# Substitutions in an antibody Fv against a HigA family antidote protein

The target was a bacterial addiction module antidote protein of the HigA family.

Target sequence: MQMYNPPHPGEILRELCLEPLNISVTKAAKALGVSRKTLSAILNGRAGISPEMALRLSLAFDTSPESWLNQQTQYDLWKTSQKSKKLKVERLFVANSA

Starting Fv, with the heavy chain (HC) and light chain (LC) each numbered sequentially: VH: QVQLQESGPGLVKPSETLSLTCTVSGFSITSGQWHWVRQAPGKGLEWLGVIWGMGDTEYNTPFTSRLTISVDTSKNQFSLKLSSVTAADTAVYYCARFFIPDDRHWGQGTLVTVSS VL: EIVLTQSPDFQSVTPKEKVTITCRASQSVLPFLHWYQQKPDQSPKLLIKHADQLISGIPSRFSGSGSGTDFTLTINSLEAEDAATYYCQQSLSYQYTFGQGTKLEIK

All structures and effects on binding were predicted computationally rather than measured.

1. HC Phe99 to Arg, together with LC Phe32 to Trp, made predicted binding far weaker than in the starting design. HC Phe99 in CDR-H3 had packed against target Cys17, Pro20, Leu21 and Phe61, and LC Phe32 in CDR-L1 against target Leu55, Ser58, Leu59 and Pro65. The variant could not be placed reliably. A charge on the first nonpolar patch or extra bulk on the second may have been responsible.

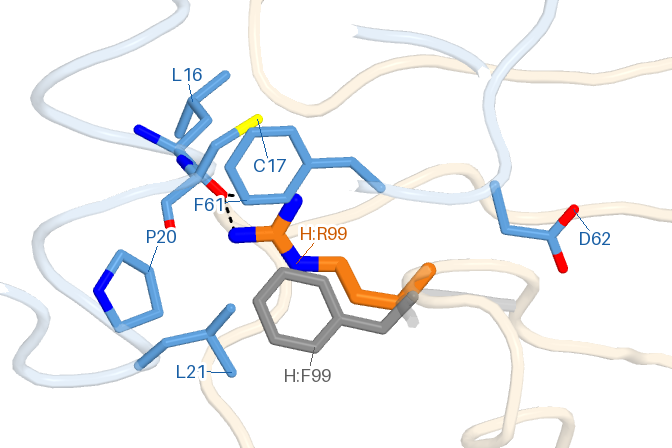
HC Phe99 to Arg, with the old side chain in gray, the new one in orange and target residues including Cys17, Pro20, Leu21 and Phe61 in blue. Dashes in these pictures mark polar contacts in a single prediction; the text counts only contacts that most of the models share.

2. HC Phe98 to Met with LC Leu92 to Val came out far behind in the prediction. HC Phe98 in CDR-H3 had rested on target Asp62, while LC Leu92 in CDR-L3 had covered target Pro65 and shared a backbone hydrogen bond with target Glu66. No dependable pose emerged, and the effects of the two substitutions could not be separated.

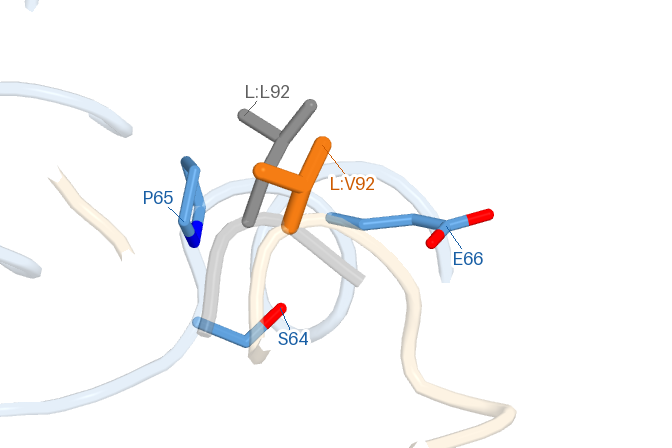
LC Leu92 to Val, with target Ser64, Pro65 and Glu66.

3. HC Pro101 to Tyr was predicted to destabilize the complex greatly. This CDR-H3 proline had lain against target Ala60 and Phe61. The new binding geometry was uncertain, but tyrosine may have been too large for the site, or the loop may have needed proline's rigidity.

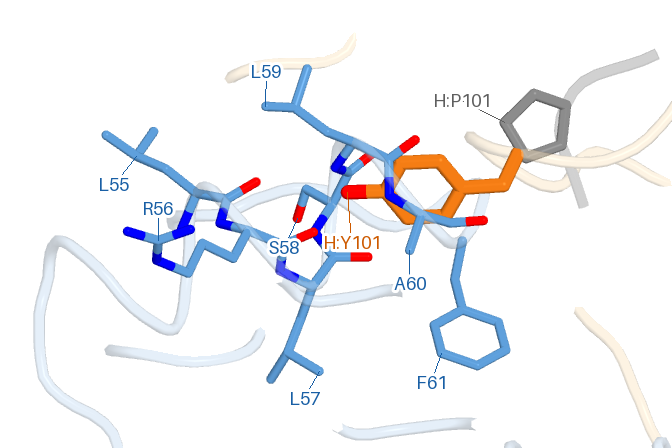
HC Pro101 to Tyr, overlaid on the earlier pose, with target Leu55 through Phe61.

4. LC Leu92 to Phe left predicted affinity about the same, and the starting design remained the working design. Phenylalanine kept the contacts with target Pro65 and Glu66 and added a backbone hydrogen bond to target Ser64. Elsewhere, LC Tyr94 gained packing on target Ser67, while HC Pro101 lost target Phe61. The position apparently had room for a larger nonpolar residue.

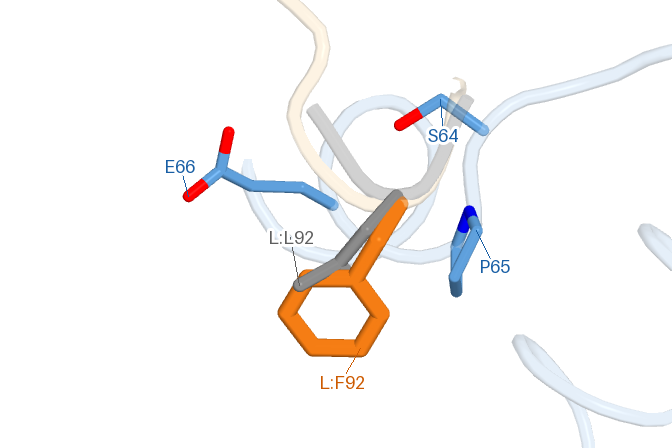
LC Leu92 to Phe, with target Ser64, Pro65 and Glu66.

5. With HC Phe99 to Asn, predicted affinity decreased sharply, and the complex had no well-defined arrangement. A small polar amide probably could not replace the ring against target Cys17, Pro20, Leu21 and Phe61. Unlike variant 1, this isolated the importance of HC Phe99.

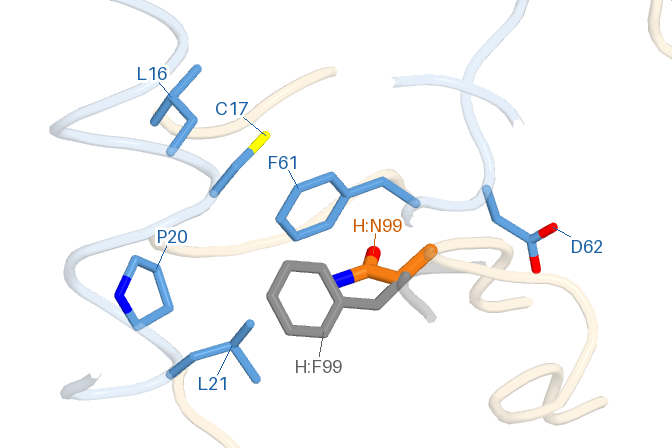
HC Phe99 to Asn, overlaid on the earlier pose, with target Cys17, Pro20, Leu21 and Phe61.

6. Predicted binding was also much weaker with LC Leu92 to Thr, which gave no trustworthy pose. Threonine, like valine in variant 2, is short and branches close to the backbone. Since leucine and phenylalanine both served, covering target Pro65 may require a longer nonpolar side chain.

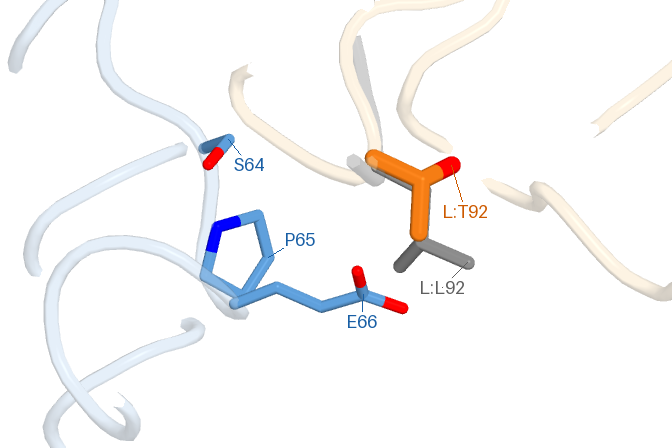
LC Leu92 to Thr, overlaid on the earlier pose, with target Ser64, Pro65 and Glu66.

7. LC Tyr96 to Phe fell far behind the working design in the prediction. This CDR-L3 tyrosine had only grazed target Asp62, Thr63 and Ser64, and the variant's placement was unresolved. The result implied a role for the hydroxyl group, but the contacts did not explain it.

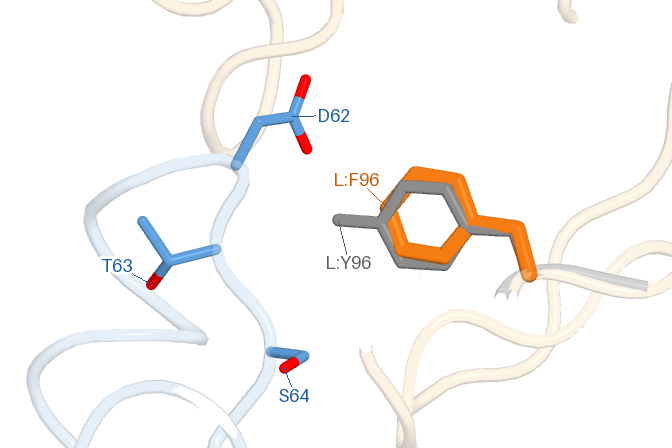
LC Tyr96 to Phe, overlaid on the earlier pose, with target Asp62, Thr63 and Ser64.

8. HC Gly32 to Lys decreased predicted affinity. The glycine, in CDR-H1, had made marginal contact with target Leu16, and no reliable contacts could be assigned to lysine. A long charged side chain may have fitted poorly beside this nonpolar surface or altered the loop's shape.

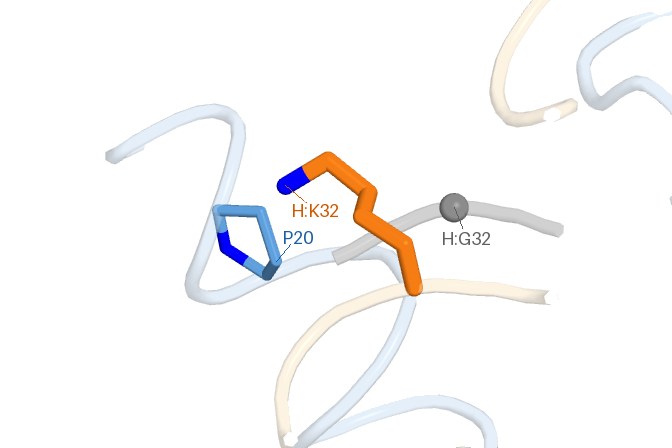
HC Gly32 to Lys, with target Pro20.

9. LC Phe32 to Lys was predicted to destabilize the complex severely, leaving the binding mode uncertain. The substitution removed the ring that had covered target Leu55, Ser58, Leu59 and Pro65. A flexible, charged side chain was presumably a poor match for this largely hydrophobic patch.

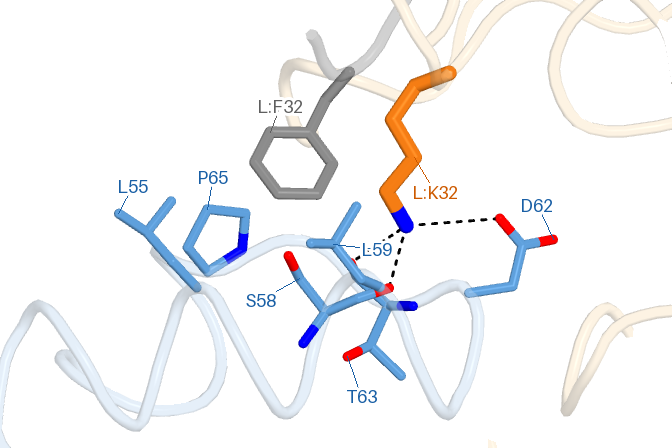
LC Phe32 to Lys, with target Leu55, Ser58, Leu59 and Pro65.

10. Combining HC Gly53 to Ala with HC Ile100 to Ala gave far weaker predicted binding and no credible pose. HC Gly53 in CDR-H2 had only brushed target Leu16, and HC Ile100 in CDR-H3 had lightly touched target Leu21, Ala60, Phe61 and Asp62. Such slight contacts did not account for the loss, although either residue may have supported its loop's conformation.

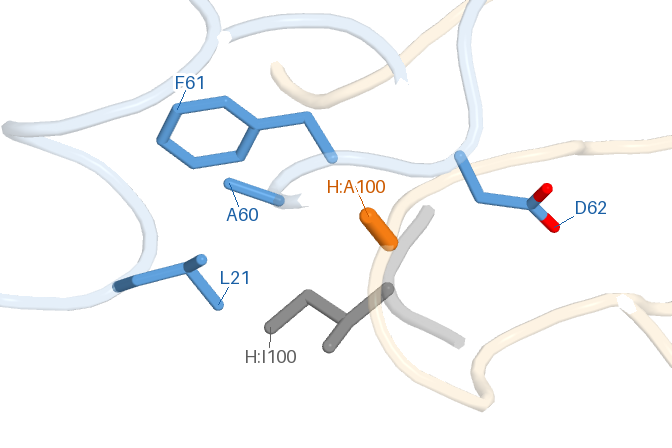
HC Ile100 to Ala, with target Leu21, Ala60, Phe61 and Asp62.

11. HC Gln33 to Phe increased predicted affinity, and the variant became the working design. The CDR-H1 glutamine had scarcely reached target Asp62 and Thr63, whereas phenylalanine packed against target Cys17 and Thr63, plausibly burying more nonpolar surface. LC Ser91 and Leu92 gained backbone hydrogen bonds to target Ser64, and LC Tyr94 met target Ser67. In exchange, LC Leu92 lost its contacts with target Pro65 and Glu66, and HC Pro101 lost target Phe61.

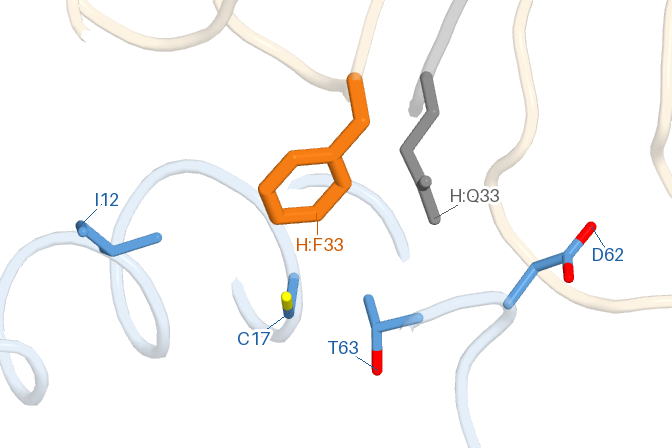
HC Gln33 to Phe, with target Ile12, Cys17, Asp62 and Thr63.

12. HC Ser31 to Tyr with LC Tyr94 to Ser came out ahead in the prediction, and both were carried forward. In CDR-H1, serine had packed on target Pro20, and the larger tyrosine also reached target Leu16. In CDR-L3, the new serine preserved the contacts with target Ser64, Glu66 and Ser67 and added hydrogen bonds to target Glu66 and Asn70. HC Met54 also gained packing on target Glu11. Either the wider nonpolar coverage or the new polar bonds could have supplied the benefit.

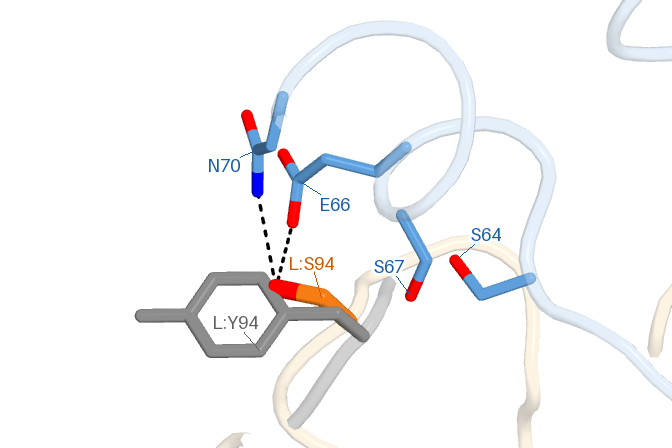
LC Tyr94 to Ser, with target Ser64, Glu66, Ser67 and Asn70.

13. HC Asp56 to Tyr was predicted to stabilize the complex and joined the working design. The CDR-H2 aspartate had hardly touched target Ile12 and Gln71, while tyrosine lay against Ser67 and Gln71 on a target helix. HC Glu58 also formed a hydrogen bond to target Asn70. These gains apparently outweighed the packing lost between HC Phe33 and target Cys17, HC Met54 and target Glu11, and LC Ser94 and target Ser67.

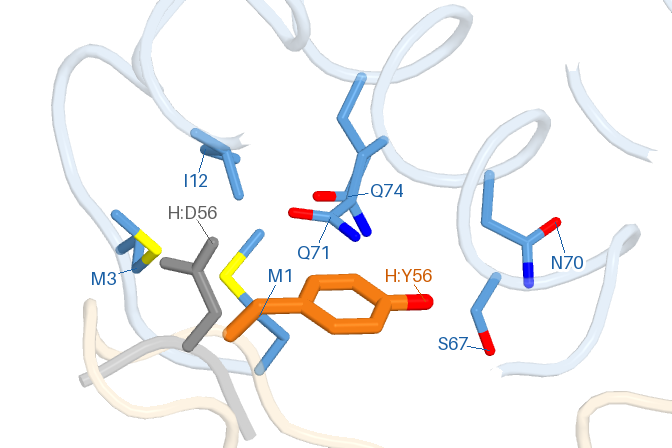
HC Asp56 to Tyr, with target Ile12, Ser67, Asn70 and Gln71.

14. LC Ser93 to Gly with LC Tyr96 to Glu weakened predicted binding, and neither was kept. Glycine retained the serine's backbone hydrogen bond to target Ser64, and glutamate only skimmed that residue. HC Arg104 lost its packing on target Asp62, although HC Met54 and LC Leu92 gained contacts. Glycine may have loosened CDR-L3, or the added negative charge may have been unfavorable near target Asp62.

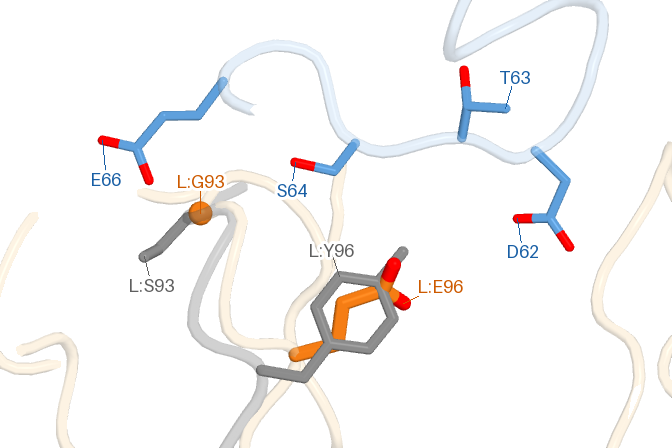
LC Ser93 to Gly and LC Tyr96 to Glu, with target Asp62, Thr63 and Ser64.

15. Predicted affinity decreased when HC Phe99 to Leu was paired with LC Ser91 to Glu, so the working design stood. Leucine kept target Pro20 and the backbone bonding to target Asp62 but no longer packed on target Cys17, Leu21 or Phe61. In CDR-L3, where serine had made little contact, glutamate brought a like charge close to target Asp62. Contacts around CDR-H1 also shifted, with both gains and losses. Reduced packing and charge repulsion were each plausible causes.

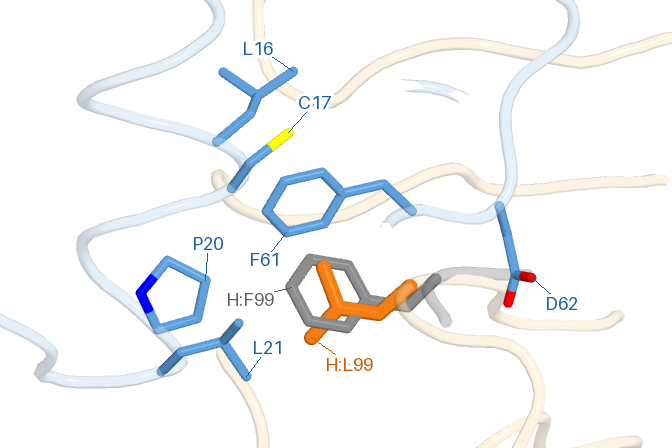
HC Phe99 to Leu, with target Cys17, Pro20, Leu21, Phe61 and Asp62.

16. HC Tyr31 to Phe with HC Tyr59 to Val came out about level in the prediction and was not adopted. Phenylalanine covered target Leu16 and Pro20 as tyrosine had, suggesting that the ring mattered more than the hydroxyl. HC Tyr59 in CDR-H2 had only just reached target Met1, and valine made no consistent contact.

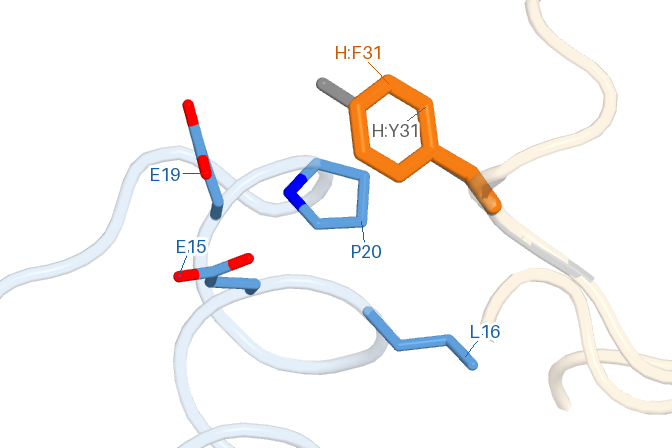
HC Tyr31 to Phe, with target Glu15, Leu16, Glu19 and Pro20.

Variant 13 was the best design overall, with far stronger predicted binding than the start and a confidently modelled interface. It carried HC Ser31 to Tyr, HC Gln33 to Phe, HC Asp56 to Tyr and LC Tyr94 to Ser.

Final sequence: VH: QVQLQESGPGLVKPSETLSLTCTVSGFSITYGFWHWVRQAPGKGLEWLGVIWGMGYTEYNTPFTSRLTISVDTSKNQFSLKLSSVTAADTAVYYCARFFIPDDRHWGQGTLVTVSS VL: EIVLTQSPDFQSVTPKEKVTITCRASQSVLPFLHWYQQKPDQSPKLLIKHADQLISGIPSRFSGSGSGTDFTLTINSLEAEDAATYYCQQSLSSQYTFGQGTKLEIK

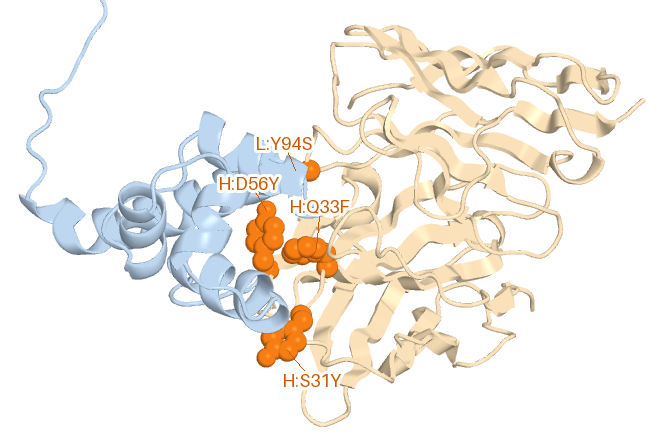
The final complex, with the target in pale blue, the binder in pale orange and side chains that differ from the start as orange spheres.

The predictions favored aromatic rings on the target's nonpolar patches: HC Phe99 against Cys17, Pro20, Leu21 and Phe61, LC Phe32 against Leu55, Leu59 and Pro65, and rings at HC 31 and 33 around Leu16. HC Trp52 and Met54 covered target Ile12 and Leu16, and HC Tyr56 extended the packing along target Ser67 and Gln71. Polar contacts centered on target Asp62, which formed a salt bridge with HC Arg104 and a backbone hydrogen bond with HC Phe99, and on target Ser64 and Glu66, which made backbone hydrogen bonds with CDR-L3.

The predictions also favored keeping HC Gly32, HC Pro101 and LC Tyr96, with leucine or phenylalanine at LC 92. They disfavored polar or charged replacements for HC Phe99 and LC Phe32, and short branched residues at LC 92. Acidic residues near target Asp62 appeared unfavorable as well, although that evidence came only from paired substitutions.